The binder covers a mostly helical surface on a DUF3572 domain-containing protein from an unclassified Devosia. It is a patch of small and greasy side chains with polar and charged ones around the edge.

Target sequence: MALKATLPTLEELADICLNHLAQDPEQLADFMSIAGLSADRLRAAVGTRSFALGLLDYVVQSEALLLAICQSSSLKPETIMRVWAKHNPAG

Starting design, a 70-residue minibinder: SNSNFSDEELDEILDEVEPEFDDIVEDYLEEHRHEGTPEIDLVDALFEGYKIAPEPSKRTIMKNILRLIL

Modelled complex:
């Protein structure tokens, strides 16, 4: 596979973030509460663009969470911020 | 049940039940989902995360689920 200098996909980052939250149940519960998601709605939303954007938004709003995800995933915070900005060009 | 199992105790339990883990959690959720409590809802959501997690991460999520249902 050729070395890729491009950003990870929105879906890839959302999976990474959700995986991290699932390893920290209190954090997952907090995300669900803030997002207004029950488990049923989460199940229906996983894999959608709107869910991925909502999850990234939750992550980027918490510096501690962003850094923890980056450390565990060997990602730079700038990478996550760029993907988030790419998919949210209007502020 | 008792959610105060140590990480080592959860590892021992998981080593015994891992082949049936998915069925165990599915049965638990089928029996309890009607209760609608935040605790049951969290188990349900963790199981969704478990399904998409890469194998190294699955074990940590499994232990988190066991801590809640045991």
């Amino acid at each position: 596979m050729a070395l890729k200098a491009t950003l990870p996909t929105l879906e890839e980052l959302a999976d990474i973030c959700l995986n991290h939250l699932a390893q920290d149940p209190e954090q997952l519960a907090d995300f669900m509460s803030i997002a207004g998601l029950s488990a049923d709605r989460l199940r229906a939303a996983v894999g959608t663009r709107s869910f991925a954007l909502g999850l990234l938004d939750y992550v980027v709003q918490s510096e501690a969470l962003l850094l923890a995800i980056c450390q565990s995933s060997s990602l730079k915070p700038e990478t996550i911020m760029r993907v988030w900005a790419k998919h949210n060009p209007a502020g | 049940s008792n959610s105060n199992f140590s990480d080592e105790e959860l590892d021992e339990i998981l080593d015994e039940v891992e082949p049936e883990f998915d069925d165990i959690v599915e049965d638990y959720l089928e029996e309890h989902r009607h209760e609608g409590t935040p605790e049951i809802d969290l188990v349900d959501a963790l199981f969704e995360g478990y399904k998409i997690a890469p194998e190294p991460s699955k074990r940590t999520i499994m232990k988190n689920i066991l801590r809640l249902i045991l």

The binder's second helix lies across the target's Ala22, Pro25, Leu28, Met32, Ala39 and Arg43, while its third meets Asn19 and Gln23. All the structures here are computer models, and every binding outcome is a prediction drawn from them. Every change is made to the binder, starting from the best design so far.

## Step 1: L42F

The binder's Leu42 rests on the target's Leu28 and Ala29. Against the starting design, L42F is predicted to bind far more weakly. The model cannot place this variant reliably. Phenylalanine is just as greasy as leucine, so the trouble may be its larger, rigid ring.

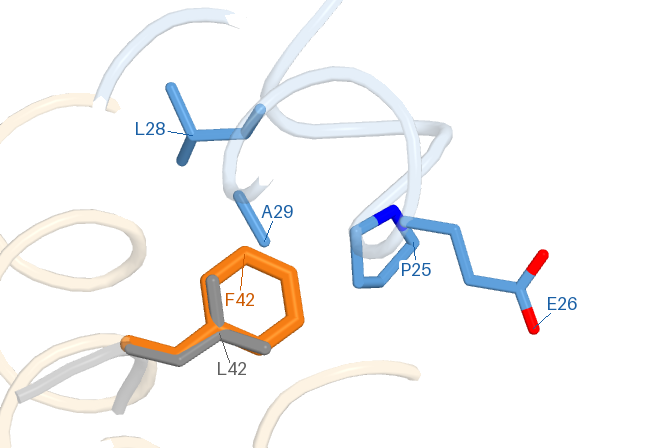
L42F laid onto the earlier pose near the target's Pro25, Leu28 and Ala29, with the old side chain gray, the new one orange and target residues blue. Each close-up shows one of several predicted models, with close polar atoms joined by dashes; the description keeps to bonds found in a majority of the models.

## Step 2: A45S, L46E, E48D

The binder's Ala45 touches the target's Met32, Leu46 sits against Ala22, Pro25 and Leu28, and Glu48 forms a salt bridge with Arg43. I'd call this trio a heavy loser for predicted binding. No convincing complex emerges. Putting a charge on a greasy patch makes L46E a suspect, though the changes can't be separated.

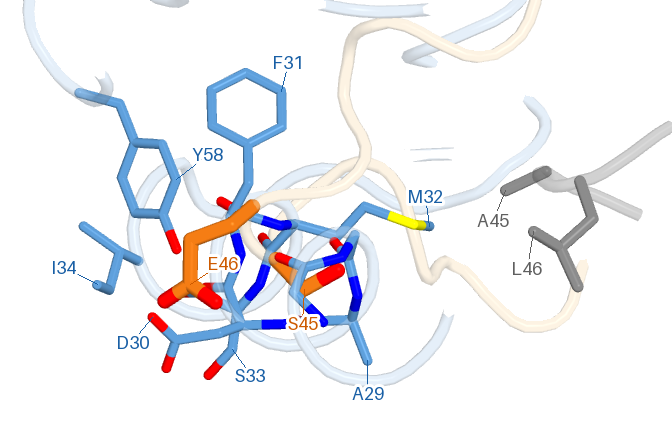
A45S and L46E laid onto the earlier pose, with the target's Leu28, Ala29 and Met32.

## Step 3: L42F, A45L, A53E

These replace the binder's Leu42 (on the target's Leu28 and Ala29), Ala45 (on Met32) and Ala53, a loop residue that grazes Asn19. What they do, basically, is slash predicted binding. The binder's position becomes uncertain. L42F does that alone, so we learn little about the other two.

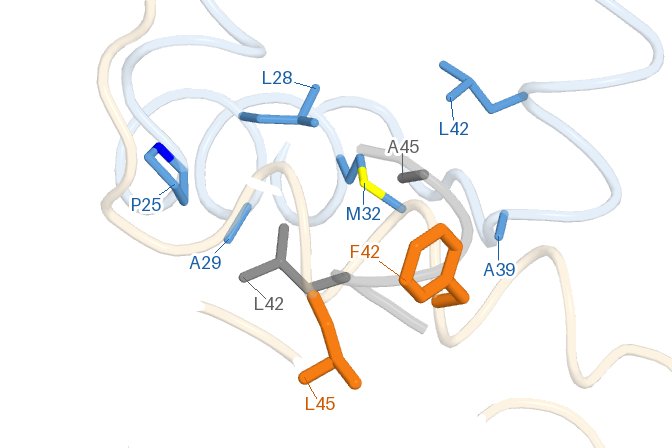
L42F and A45L overlaid on the earlier pose, near the target's Leu28, Ala29 and Met32.

## Step 4: A45W

Now only the binder's Ala45, which lies against the target's Met32, is changed. Next to the starting design, the prediction is far worse. There is no dependable fit to inspect, but the helix probably sits too close to the target here to admit a tryptophan.

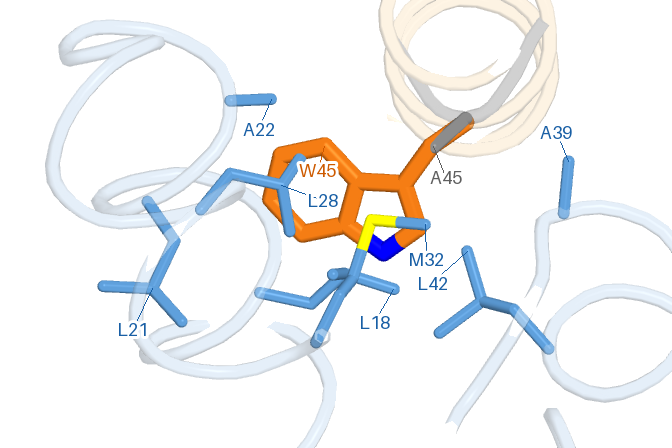
A45W laid onto the earlier pose, among the target's Leu28, Met32, Ala39 and Leu42.

## Step 5: L42A

This trims the binder side chain that touches the target's Leu28 and Ala29. Compared with the best design so far, predicted binding is much weaker. The model finds no clear placement. With both a larger and a smaller residue faring badly, this spot seems to need something leucine-sized.

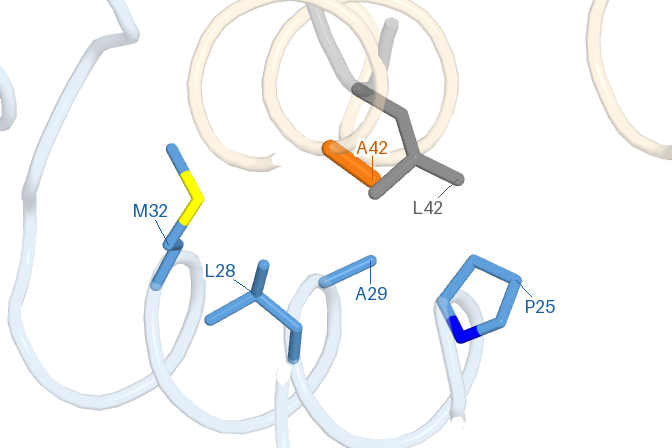
L42A beside the target's Pro25, Leu28, Ala29 and Met32.

## Step 6: D41F, D44Y, P54H

The binder's Asp41 touches the target's Ser38 and hydrogen-bonds to the backbone of Ala39. Asp44 rests on Ala39 and pairs with Arg43, close to the like-charged Asp40, while Pro54 only brushes Asn19. I'd call the set a big loser in the prediction. The complex is left in doubt, perhaps because two rings replace the acids that made those polar links.

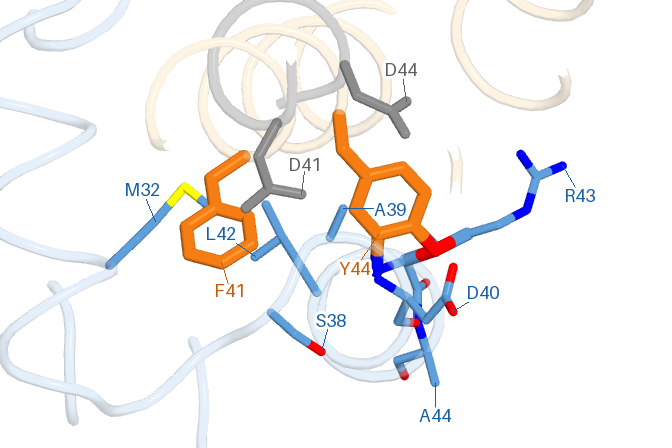
D41F and D44Y near the target's Ser38, Ala39, Asp40 and Arg43.

## Step 7: D41V, D44E, E48A

Three binder acids change: Asp41, bonded to the target's Ala39 backbone, and Asp44 and Glu48, both paired with Arg43. The net effect is a steep drop in expected binding. No trustworthy arrangement appears. Valine's side chain cannot hydrogen-bond and glutamate may overshoot aspartate's reach, but neither effect is isolated.

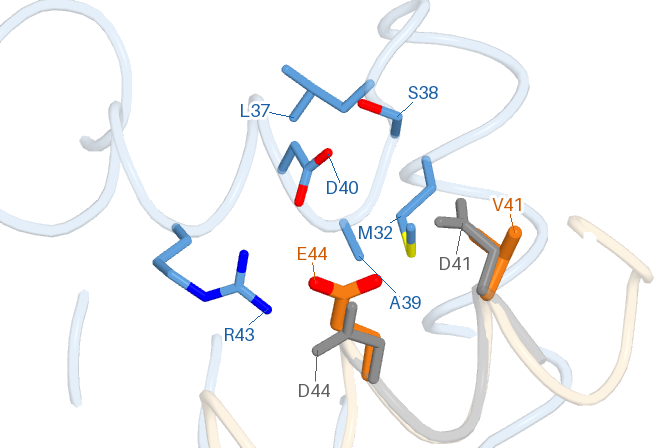
D41V and D44E set on the earlier pose, by the target's Ser38, Ala39 and Arg43.

## Step 8: L46S, E48K, N64S

The binder's Leu46 covers the target's Ala22, Pro25 and Leu28, and Glu48 pairs with Arg43. Asn64 touches Pro25 and hydrogen-bonds to the backbone of Ala22 and Gln23. Measured against the starting design's prediction, this one is far worse. The model cannot settle the binder anywhere. Lost greasy contact, a positive charge facing the target's Arg43 and a shorter reach to its backbone could all contribute.

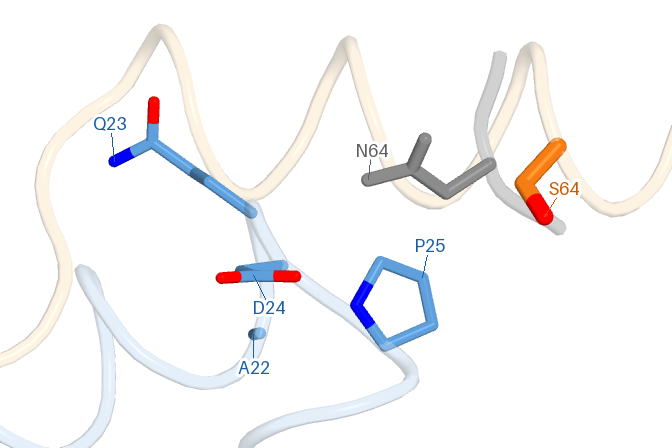
N64S laid onto the earlier pose, next to the target's Ala22, Gln23 and Pro25.

## Step 9: D44N

The binder's Asp44 sits on the target's Ala39, between Asp40 and its salt-bridge partner Arg43. D44N versus the best design so far: much weaker predicted binding. The placement turns unreliable. Asparagine keeps the shape but drops the charge, which suggests that attraction to the target's Arg43 outweighs repulsion from Asp40.

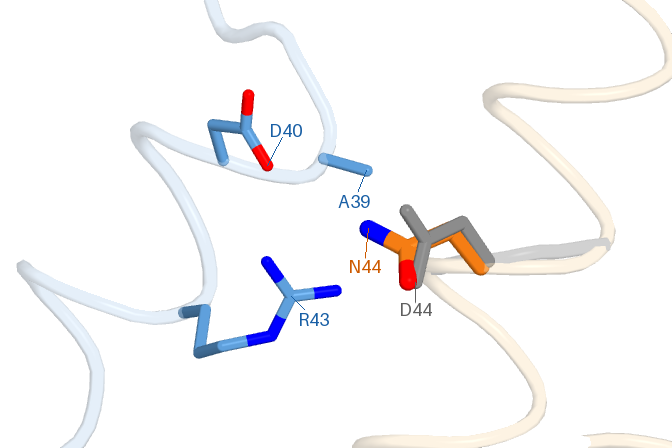
D44N overlaid on the earlier pose, with the target's Ala39, Asp40 and Arg43.

## Step 10: A53D

The binder's Ala53 sits in a loop and hardly reaches the target's Asn19. I'd call A53D a major loser for modeled binding. It yields no credible complex, and so faint an original contact doesn't explain why.

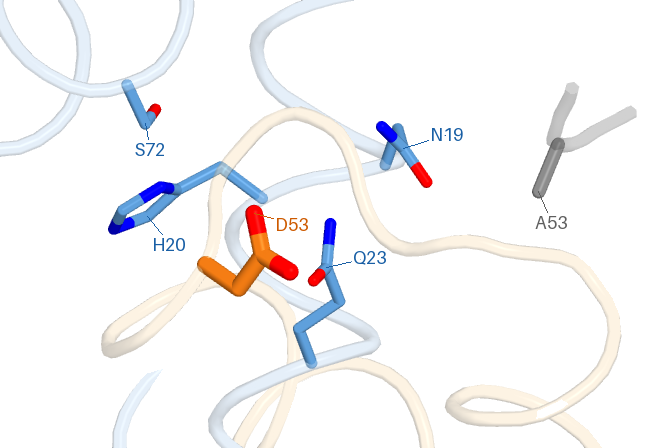
A53D laid onto the earlier pose, near the target's Asn19, His20 and Gln23.

## Step 11: N64V

The binder's Asn64 leans on the target's Pro25 and bonds to the backbone of Ala22 and Gln23. What N64V does, basically, is cut predicted binding sharply. The model loses confidence in where the binder sits. Valine has no polar tip, so the likely cost is those hydrogen bonds.

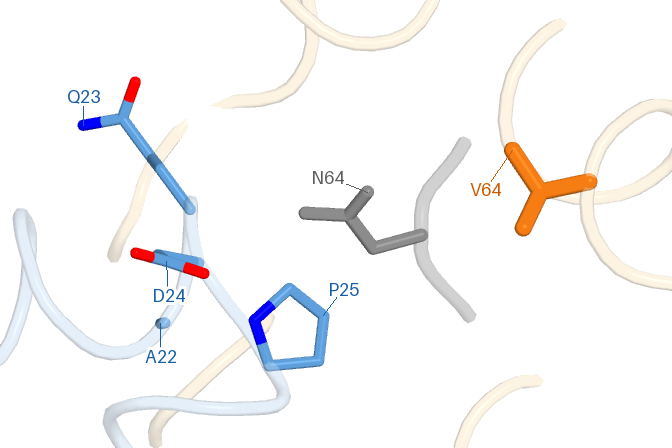
N64V set on the earlier pose, beside the target's Ala22, Gln23 and Pro25.

## Step 12: E48Y

The binder's Glu48 lies along the target's Arg43 and forms a salt bridge with it. Set against the starting design, E48Y is predicted to be far better, and it is carried forward.

Tyr48 gives up the salt bridge but keeps touching the target's Arg43 and also reaches Val46. A broad ring plausibly covers the arginine's long side chain and the greasy valine better than an acid can. Elsewhere, the binder's Ala45 gains contact with Ala39 and Pro54 with Asn19, and its Lys51 is no longer near the like-charged Arg43. The binder's Ile52 lets go of Leu18, and Asn64 loses its bond to Ala22.

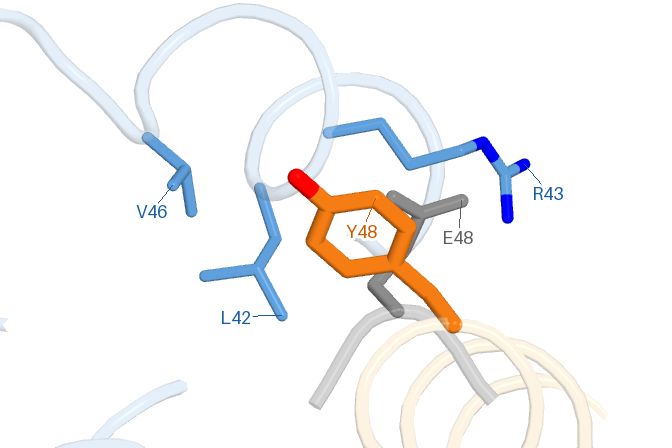
E48Y with the target's Leu42, Arg43 and Val46.

## Step 13: D41E

The binder's Asp41 touches the target's Ser38 and Ala39 and bonds to the latter's backbone. Compared with the E48Y design, D41E gives stronger predicted binding, so it stays too. Glu41 keeps the hydrogen bond but loses the packing, and the binder's Ala45 slips off Ala39. The contacts don't explain the gain, though a longer side chain might make that bond more comfortably.

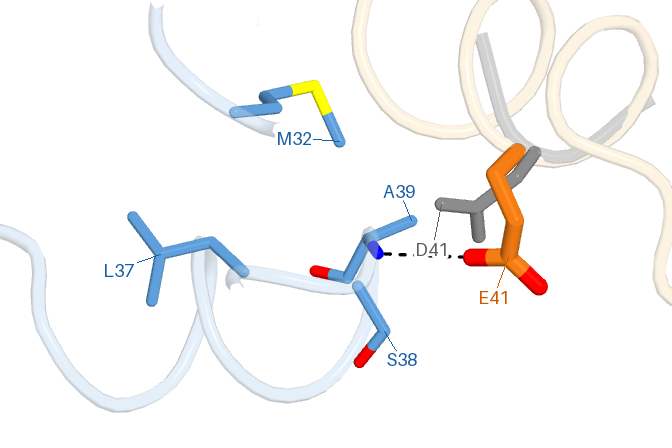
D41E near the target's Met32, Ser38 and Ala39.

## Step 14: L42D

By now the binder's Leu42 touches the target's Pro25 as well as Leu28 and Ala29. I'd call L42D a severe loser for expected binding, and it is dropped. No firm binding position is found. An acid here would probably shed its water without finding a partner.

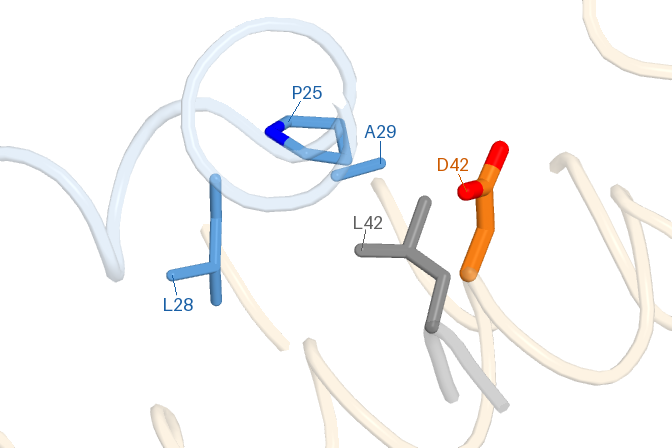
L42D facing the target's Pro25, Leu28 and Ala29.

## Step 15: D44A, Y48K, G49P

The binder's Asp44 touches the target's Ala39 and holds Arg43 by a salt bridge and a backbone hydrogen bond. Tyr48 covers Arg43 and Val46, and Gly49 just skims Ala22. Together, the changes greatly reduce predicted binding, and none is kept. The modeled complex is too uncertain to read. Any of them could be responsible, since alanine removes the salt bridge, lysine repels arginine and proline tends to break helices.

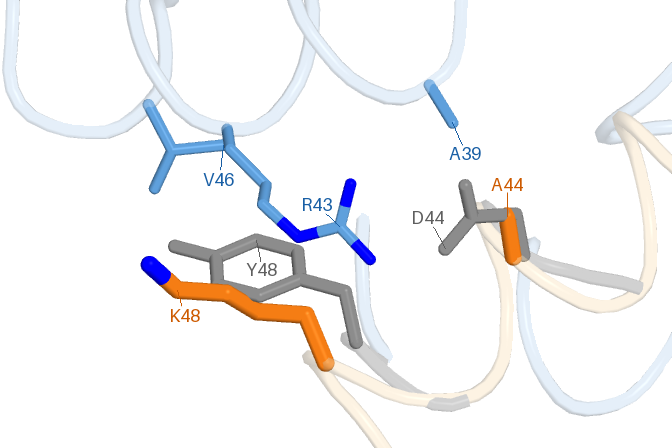
D44A and Y48K laid onto the earlier pose, with the target's Ala39, Arg43 and Val46.

## Step 16: T60M

The binder's Thr60, in the third helix, rests on the target's Gln23. Relative to the best design so far, T60M is predicted to be worse, so threonine stays. Met60 touches the same residue and nothing new, which leaves the drop unexplained. A long, greasy side chain may simply suit this polar edge less well.

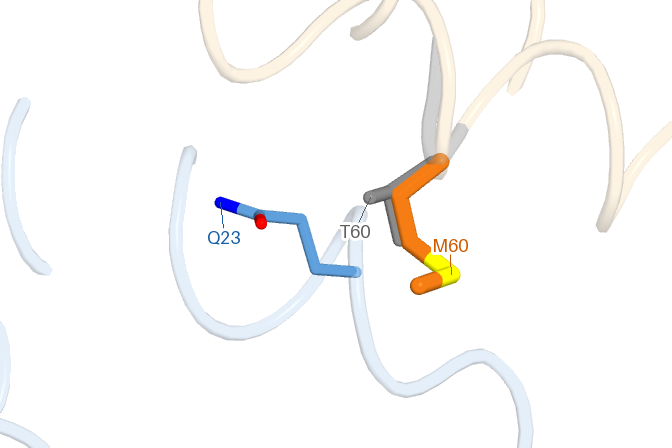
T60M against the target's Gln23.

## Step 17: Y48F, G49L, N64R

The binder's Tyr48 lies on the target's Arg43 and Val46, Gly49 scarcely meets Ala22, and Asn64 touches Pro25 and bonds to the Gln23 backbone. Against the best design so far, this combination is predicted to bind more strongly, and all three changes are kept.

Phe48 holds the same contacts, so the hydroxyl looks dispensable. Leu49 reaches the target's Leu18, Ala22, Leu28 and Leu42, apparently filling space that glycine left empty. Arg64 keeps the backbone bond and the Pro25 contact while also lying along Gln23. The binder's Ala45 regains Ala39, and its Ile61 loses Gln23. Leu49 is a tempting explanation, but no variant tests it alone.

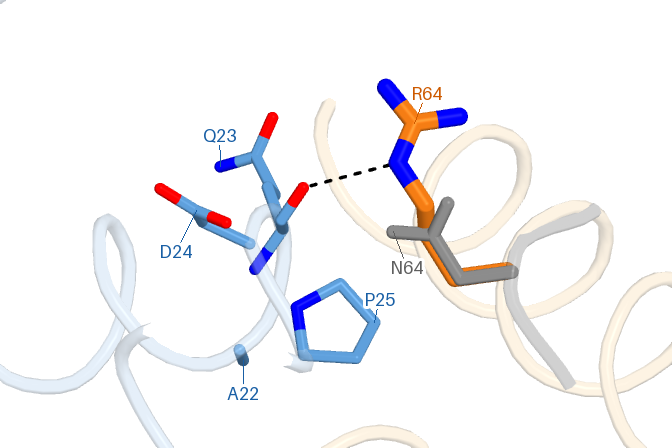
N64R beside the target's Ala22, Gln23, Asp24 and Pro25.

## What this target wants

The best design overall carries D41E, E48F, G49L and N64R. It has a confidently modeled interface and far better predicted binding than the start.

Final sequence: SNSNFSDEELDEILDEVEPEFDDIVEDYLEEHRHEGTPEIELVDALFFLYKIAPEPSKRTIMKRILRLIL

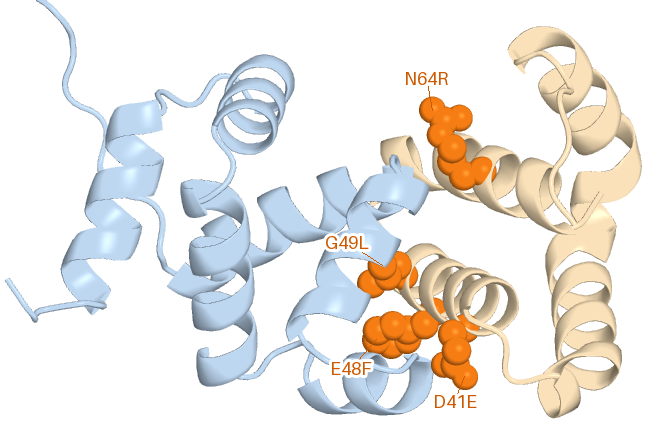
The final complex, with the target pale blue, the binder pale orange and the side chains that differ from the start as orange spheres.

The predictions favor a closely fitted greasy center on the binder's second helix. That means leucines at 42 and 46 over the target's Pro25 and Leu28, a small alanine at 45 against Met32, and probably a leucine at 49 reaching toward Leu18. The evidence for 46 and 49 comes only from combined changes.

Around that center, they favor aspartate at binder position 44 to pair with the target's Arg43, and an aromatic ring at 48 to cover Arg43 and Val46. Positions 41 and 64 do best with side chains that can hydrogen-bond to the target's backbone, here glutamate to Ala39 and arginine to Gln23.

The binder changes to avoid, going by the predictions, are resizing or charging Leu42, adding bulk at 45, neutralizing Asp44, and placing an acid at 53, methionine at 60 or valine at 64.